# Editing a minibinder against a VapC45 PIN-like domain

The target is a VapC45 PIN-like domain-containing protein from Actinomycetes.

Target sequence: MAARAGEERFFADESVLGVGKALTIARRDTIHTGHVLIPEVPLGAKDPEWIPIVASKGLVALGRDGKMRTRPGERELIIEHKLRVIRIGDKRDLNGWDMLVRFVRYWGAIEEEITRRGEGPWFLSLMPDGLHEWQLRP

Starting binder sequence: QKEAFIKQRRFLRKVLEKIGNGSVSSEEEEEYLKELEKLRSEFIDVFFNGDDEELLRLVEADEELEEEEEQ

All structures and binding effects here are computed rather than measured, so they may be mistaken.

## 1. Gly20Asn + Glu37Leu + Glu67Trp

The binder's Gly20 grazes target Trp107, Gly108 and Glu111, Glu37 hydrogen-bonds to target Trp97, and Glu67 has no lasting contact. This candidate is expected to be a much weaker binder than the starting parent sequence. No reliable bound structure emerges. Crowding at position 20 or losing the hydrogen bond could be responsible.

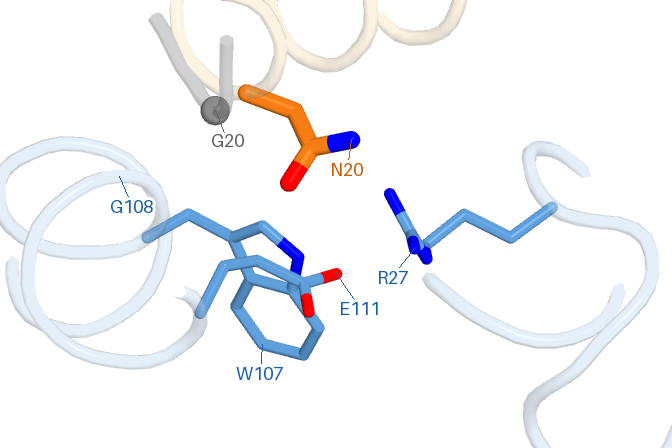
Gly20Asn near target Trp107, Gly108 and Glu111, with the old residue gray, the new one orange and the target blue. Only one of the repeated predictions is pictured each time, with dashes for its possible hydrogen bonds; the text counts only contacts that most of the models share.

## 2. Phe5Asp + Leu36Glu + Glu37Gln

Binder Phe5 rests on target Ile25, while Leu36 covers target Trp97 and Val104 beside Glu37's hydrogen bond. The combination is predicted to be severely damaging, and its placement is uncertain. Putting charges against greasy surfaces probably costs both packing and hydration.

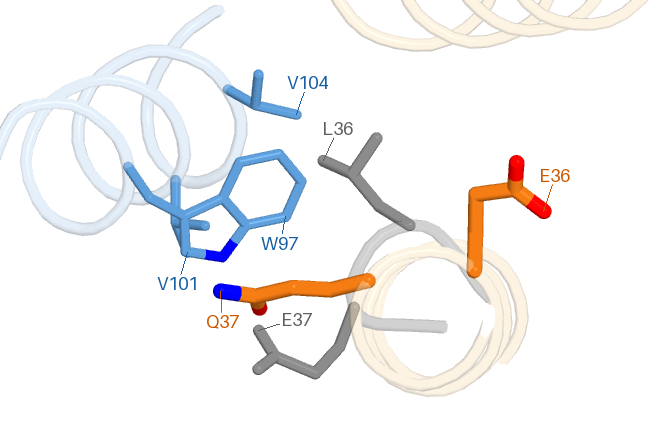
Leu36Glu + Glu37Gln laid onto the parent's pose, with target Trp97, Val101 and Val104.

## 3. Glu29Thr + Ile44Ala + Asp52Glu

Binder Glu29 brushes target Arg105, Ile44 has no regular partner, and Asp52 forms a salt bridge with target Lys21 while touching His35. The candidate comes out ahead in the prediction and becomes the parent sequence.

Thr29 lies against target Arg105, Ala44 stays clear, and Glu52 hydrogen-bonds to target His32. Binder Ile19 also gains contact with target Trp107. Glutamate's extra reach may help, though no edit can be credited individually.

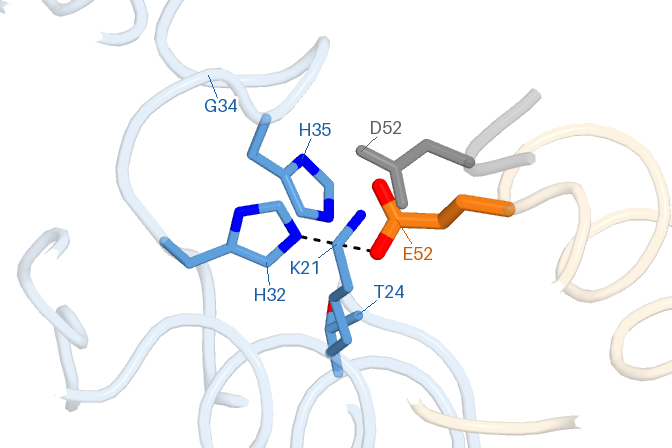
Asp52Glu with target Lys21, His32 and His35.

## 4. Arg9Leu + Glu37Tyr

Binder Arg9 leans on target Ile25 and hydrogen-bonds to its backbone, and Glu37 bonds to target Trp97. In the prediction, this pair falls far behind the parent sequence. Leu9 touches target Ile25 and Ala26, and Tyr37 touches target Trp97 and Val101. Both original hydrogen bonds vanish, and nonpolar contact apparently cannot compensate, even with binder Arg13 taking over the backbone bond.

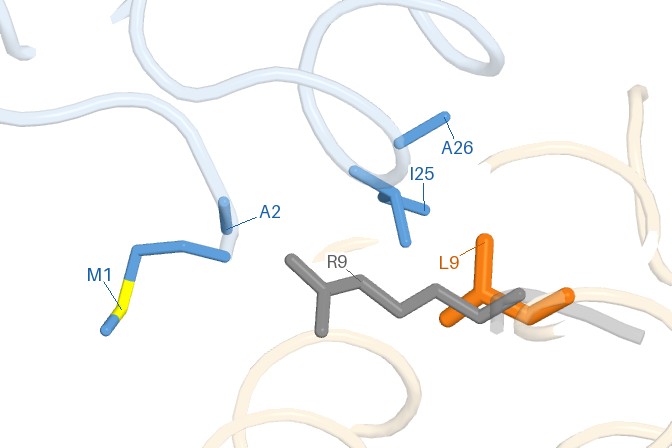
Arg9Leu with target Ile25 and Ala26.

## 5. Glu30Asp + Phe43Ile + Phe47His

Binder Glu30 pairs with target Arg105, Phe43 spans target Ala22, Trp97 and Leu100, and Phe47 covers target Ala22 and Ile25. A weaker binder is expected. Asp30 keeps the salt bridge, Ile43 reaches only Trp97, and His47 retains its neighbors. The more polar histidine may suit that hydrophobic patch poorly.

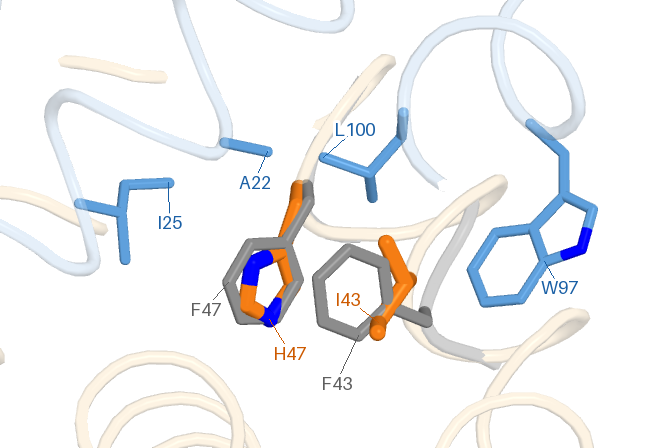
Phe47His + Phe43Ile with target Ala22, Ile25, Trp97 and Leu100.

## 6. Leu33Phe + Arg40Glu + Glu52Phe

Binder Leu33 sits against target Val101, Val104 and Arg105, Arg40 lies along target Trp97, and Glu52 bonds to target His32. These edits are predicted to be very damaging.

Phe33 and Glu40 keep the same partners, while Phe52 shifts to target Lys21, Thr24 and Ile25. The hydrogen bonds to His32 and from binder Glu37 to Trp97 disappear, which may explain the decline.

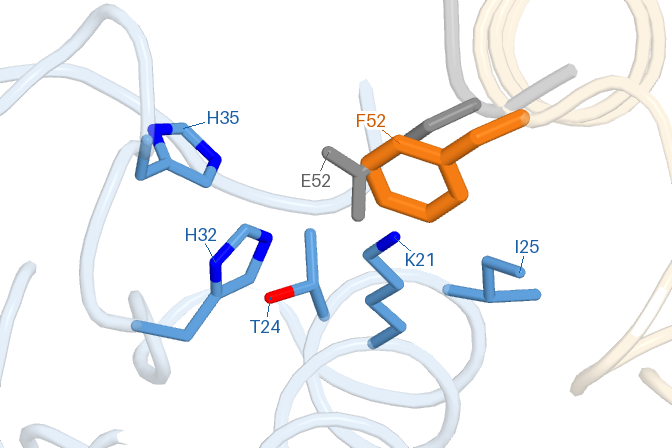
Glu52Phe with target Lys21, Thr24, Ile25 and His32.

## 7. Phe43Leu + Glu60Asp

Binder Phe43 contacts target Ala22, Trp97 and Leu100, while Glu60 has no consistent partner. The prediction puts this candidate level with the parent sequence, which stays. Leu43 keeps only Trp97, and Asp60 bonds to the backbone of target Met1 and Ala2. The ring at 43 seems dispensable, unless the new bonds mask its loss.

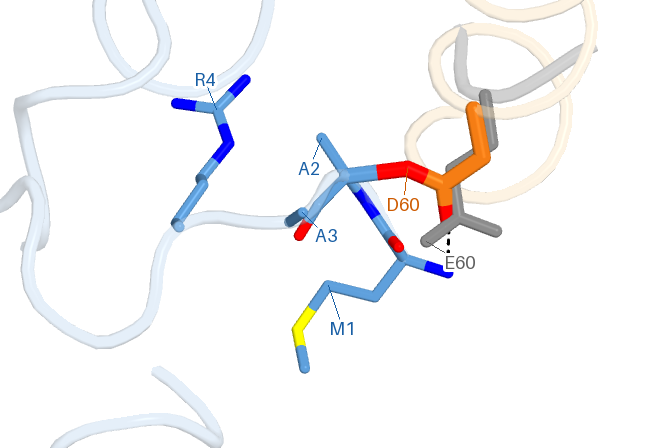
Glu60Asp with target Met1 and Ala2.

## 8. Glu17Asp + Glu60Ala

Neither binder glutamate holds a steady contact with the target. The edits are predicted to be tolerated without benefit and are not kept. Ala60 remains free, and Asp17 forms a salt bridge with target Arg27. Exposed charge pairs often add little because water competes for them.

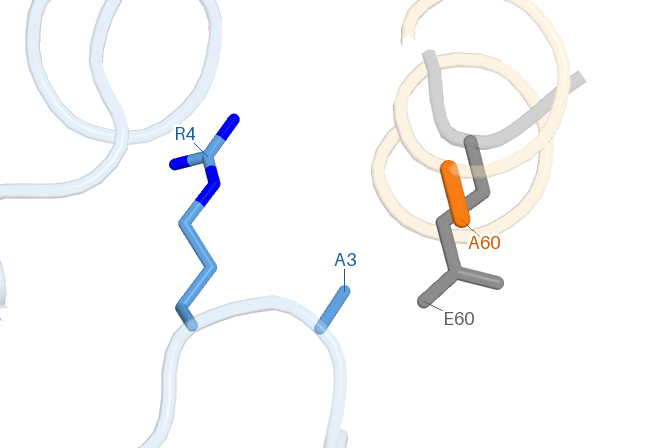
Glu60Ala near target Ala3 and Arg4.

## 9. Leu12Ile + Gly20Arg + Glu37Lys

Binder Leu12 meets target Ala22 and Ala26, Gly20 skims the target helix around Gly108, and Glu37 bonds to target Trp97. The candidate comes out far behind in the prediction, with no dependable binding geometry. Lysine cannot accept tryptophan's hydrogen bond, and arginine may not fit where glycine did.

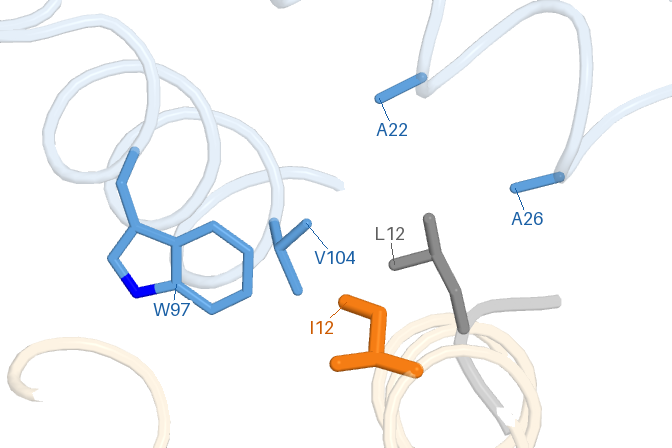
Leu12Ile with target Ala22, Ala26, Trp97 and Val104.

## 10. Leu33Tyr + Leu36Phe + Leu56Lys

In the binder, Leu33 touches target Val101, Val104 and Arg105, Leu36 touches target Trp97, and Leu56 touches target Ile25. Much weaker binding is expected.

Phe36 spreads onto target Leu100, Val101 and Val104, but Tyr33 loses Val104 and Lys56 disengages. Binder Leu16 also leaves target Leu23, and Glu52 loses its hydrogen bond. The bulky rings may be prying the surfaces apart.

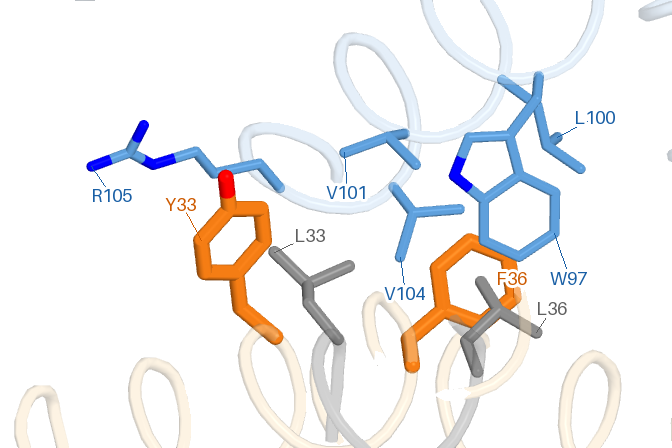
Leu33Tyr + Leu36Phe with target Trp97, Leu100, Val101, Val104 and Arg105.

## 11. Leu16Tyr + Val59Ile

Binder Leu16 nestles among target Leu23, Arg27, Val104 and Trp107, and Val59 touches target Ala2. The pair is predicted to be highly damaging. Tyr16 keeps the same neighbors, while Ile59 reaches target Ile25 and binder Leu56 leaves it. The contacts explain little, though tyrosine may be too large or polar for this pocket.

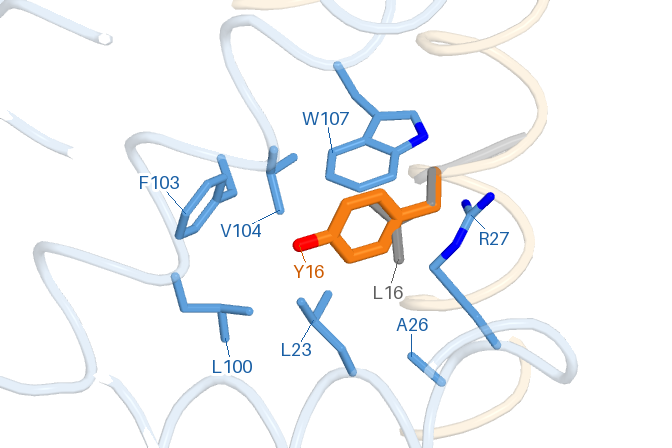
Leu16Tyr with target Leu23, Arg27, Val104 and Trp107.

## 12. Phe43Met + Leu56Glu

Binder Phe43 lies across target Ala22, Trp97 and Leu100, and Leu56 rests on target Ile25. This candidate is expected to be a stronger binder and takes over as the parent sequence.

Met43 touches only Trp97, while Glu56 meets target Met1 and forms a salt bridge with target Arg28. Binder Ala44 settles onto Trp97 and Val59 onto Ile25. Gaining a charge pair while Ile25 stays covered may explain the advantage, though methionine could contribute.

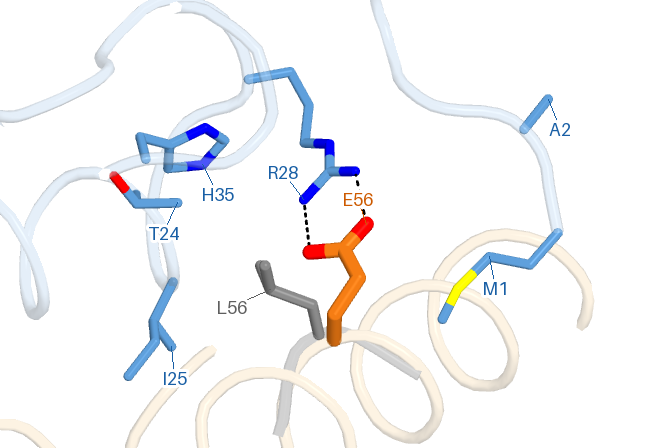
Leu56Glu with target Met1, Ile25 and Arg28.

## 13. Val15Ala + Glu17Asp

Binder Val15 only brushes target Val104, and Glu17 has no stable partner. Predicted binding is essentially unchanged, so the parent sequence stands. Ala15 withdraws, binder Ile19 loses Val104, and Asp17 again pairs with target Arg27. These changes may be minor or may cancel.

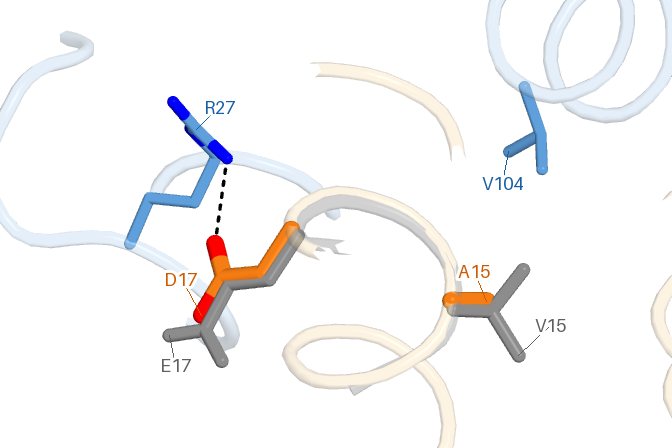
Glu17Asp + Val15Ala with target Arg27 and Val104.

## 14. Leu36Met + Glu42Gly + Glu67Ala

Binder Leu36 contacts target Trp97, while Glu42 and Glu67 stay off the interface. The set is predicted to be neutral and is left behind. Gly42 and Ala67 remain unengaged, and Met36 extends to target Leu100, Val101 and Val104. Flexible methionine seems to fit without improving on leucine.

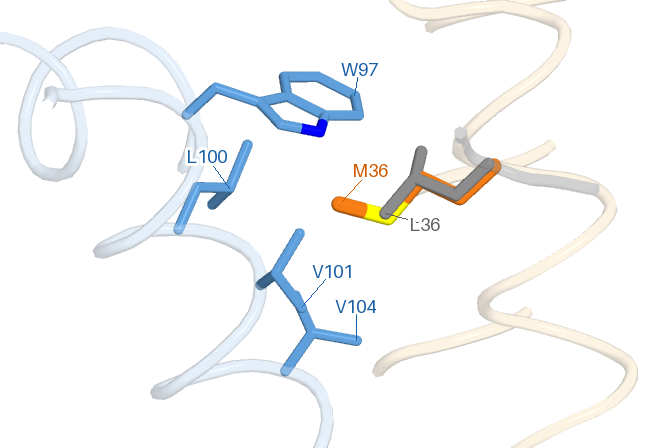
Leu36Met with target Trp97, Leu100, Val101 and Val104.

## 15. Leu36Met + Leu55Ala + Arg57Glu

Binder Leu36 rests on target Trp97, Leu55 grazes target Ile25, and Arg57 has no regular contact. The candidate ties with the parent sequence in the prediction and does not replace it. Met36 adds target Leu100 and Val104, Ala55 sits against Ile25, and Glu57 stays free. Position 55 apparently needs little bulk.

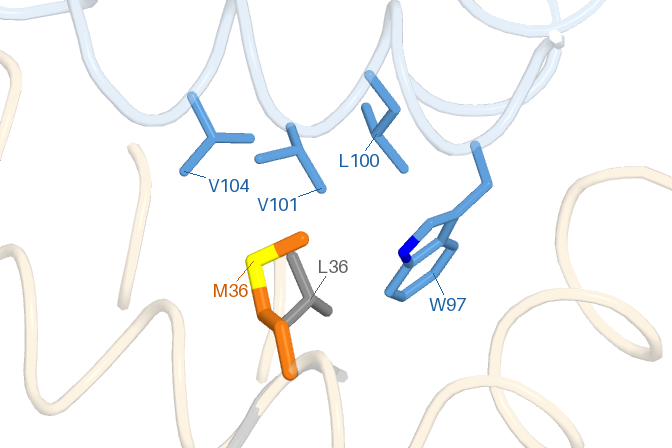
Leu36Met amid target Trp97, Leu100, Val101 and Val104.

## 16. Val15Ala + Glu17Asp + Leu36Met

This adds an edit at binder Leu36, on target Trp97, to candidate 13's edits at the peripheral Val15 and Glu17. It is expected to bind about as well as the parent sequence, which remains. Ala15 and Asp17 behave as before, and Met36 broadens its contact. With candidate 13 also level, methionine itself appears neutral.

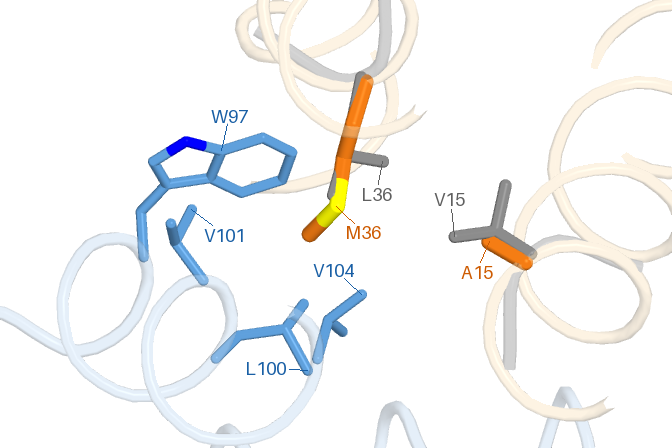
Leu36Met + Val15Ala with target Trp97, Leu100, Val101 and Val104.

## 17. Arg9Trp + Glu56Asp + Arg57Gln

Binder Arg9 bonds to the backbone of target Ile25, Glu56 touches target Met1 and pairs with Arg28, and Arg57 is unengaged. The prediction places this candidate far behind.

Trp9 preserves the backbone bond and Gln57 stays free. The shorter Asp56 trades Arg28 for the backbone of target Ala2. That lost salt bridge is a plausible cause, as is tryptophan's bulk.

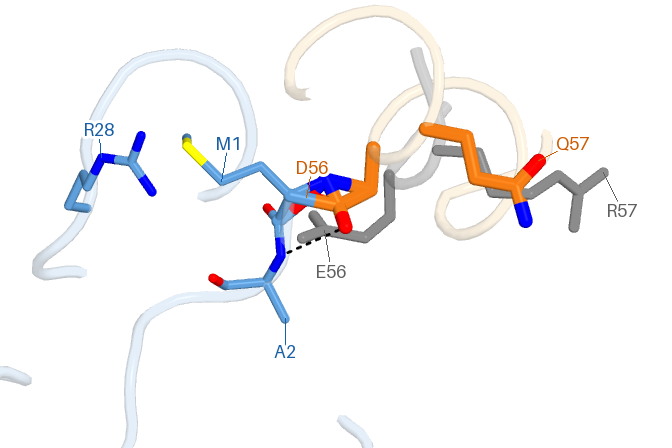
Glu56Asp + Arg57Gln with target Met1, Ala2 and Arg28.

## 18. Gln8Phe + Leu36Met

Binder Gln8 makes no persistent contact, and Leu36 touches target Trp97. A far weaker binder is expected. Met36 spreads as before and Phe8 reaches Trp97, but binder Ala44 loses Trp97 and Phe48 loses both Trp97 and target Leu100. Since Leu36Met is tolerated elsewhere, Phe8 probably disrupts the existing packing.

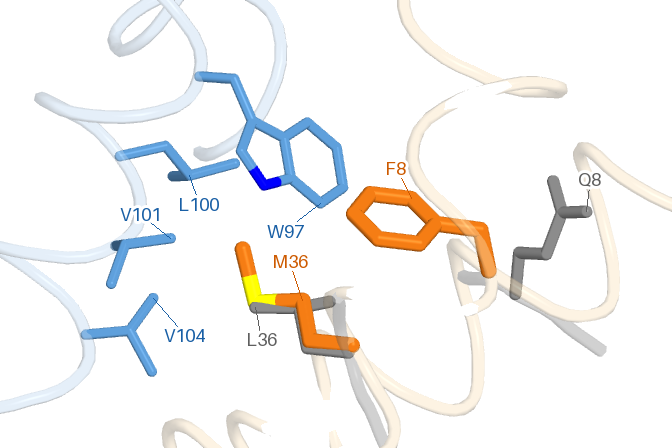
Leu36Met + Gln8Phe with target Trp97, Leu100, Val101 and Val104.

## 19. Leu36Met + Ser41Pro

Binder Leu36 lies against target Trp97, and Ser41 has no steady partner. The pair is predicted to be tolerated, with no gain, and is not adopted. Met36 again widens its contact, Pro41 stays clear, and binder Phe48's backbone bonds to target Lys21. Proline often strains helices, which could offset these additions.

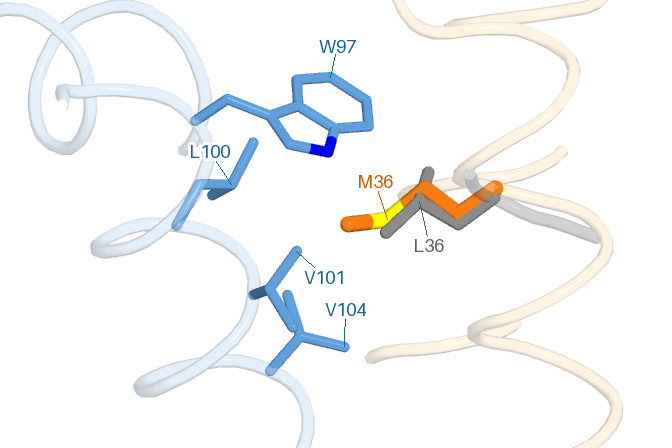
Leu36Met beside target Trp97, Leu100, Val101 and Val104.

## What this target wants from a binder

Candidate 12 is the best overall, with a confidently modelled interface and stronger predicted binding than the start. It carries Glu29Thr + Phe43Met + Ile44Ala + Asp52Glu + Leu56Glu.

Final sequence: QKEAFIKQRRFLRKVLEKIGNGSVSSEETEEYLKELEKLRSEMADVFFNGDEEELERLVEADEELEEEEEQ

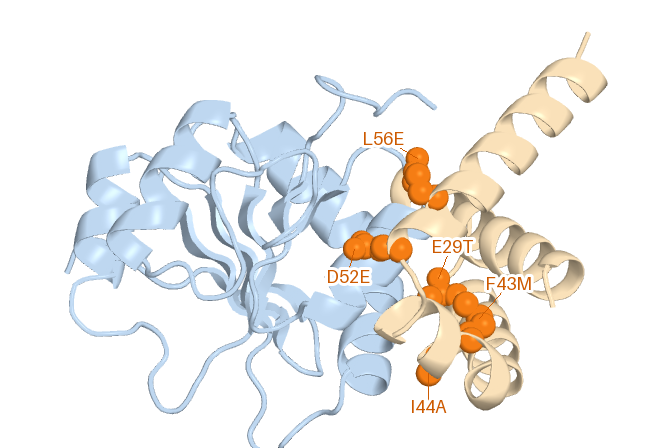
The final complex, with the target pale blue, the binder pale orange and the changed side chains as orange spheres.

The predictions favor hydrophobic cover for two target patches. Binder Phe5, Leu12, Phe47 and Val59 cover the region around target Ala22, Ile25 and Ala26. Binder Leu16, Ile19, Leu33, Leu36, Met43, Ala44 and Phe48 follow the target helix from Trp97 to Trp107. Leucine looks safest at binder positions 16 and 33, while either leucine or methionine suits 36.

They also favor polar partners with enough reach: binder Arg9 for the target's Ile25 backbone, Glu37 for target Trp97, Glu52 for target His32, and Glu56 and Glu63 for target Arg28. An acidic residue at binder position 30 pairs with target Arg105.

Every candidate replacing binder Glu37 or Gly20 falls far behind in the prediction, although always alongside other edits. With the same caveat, the predictions argue against charges on the hydrophobic patches and new aromatic rings at binder positions 8, 9, 16, 33, 36 and 52. Extra contacts bring no dependable advantage, especially when they displace existing ones.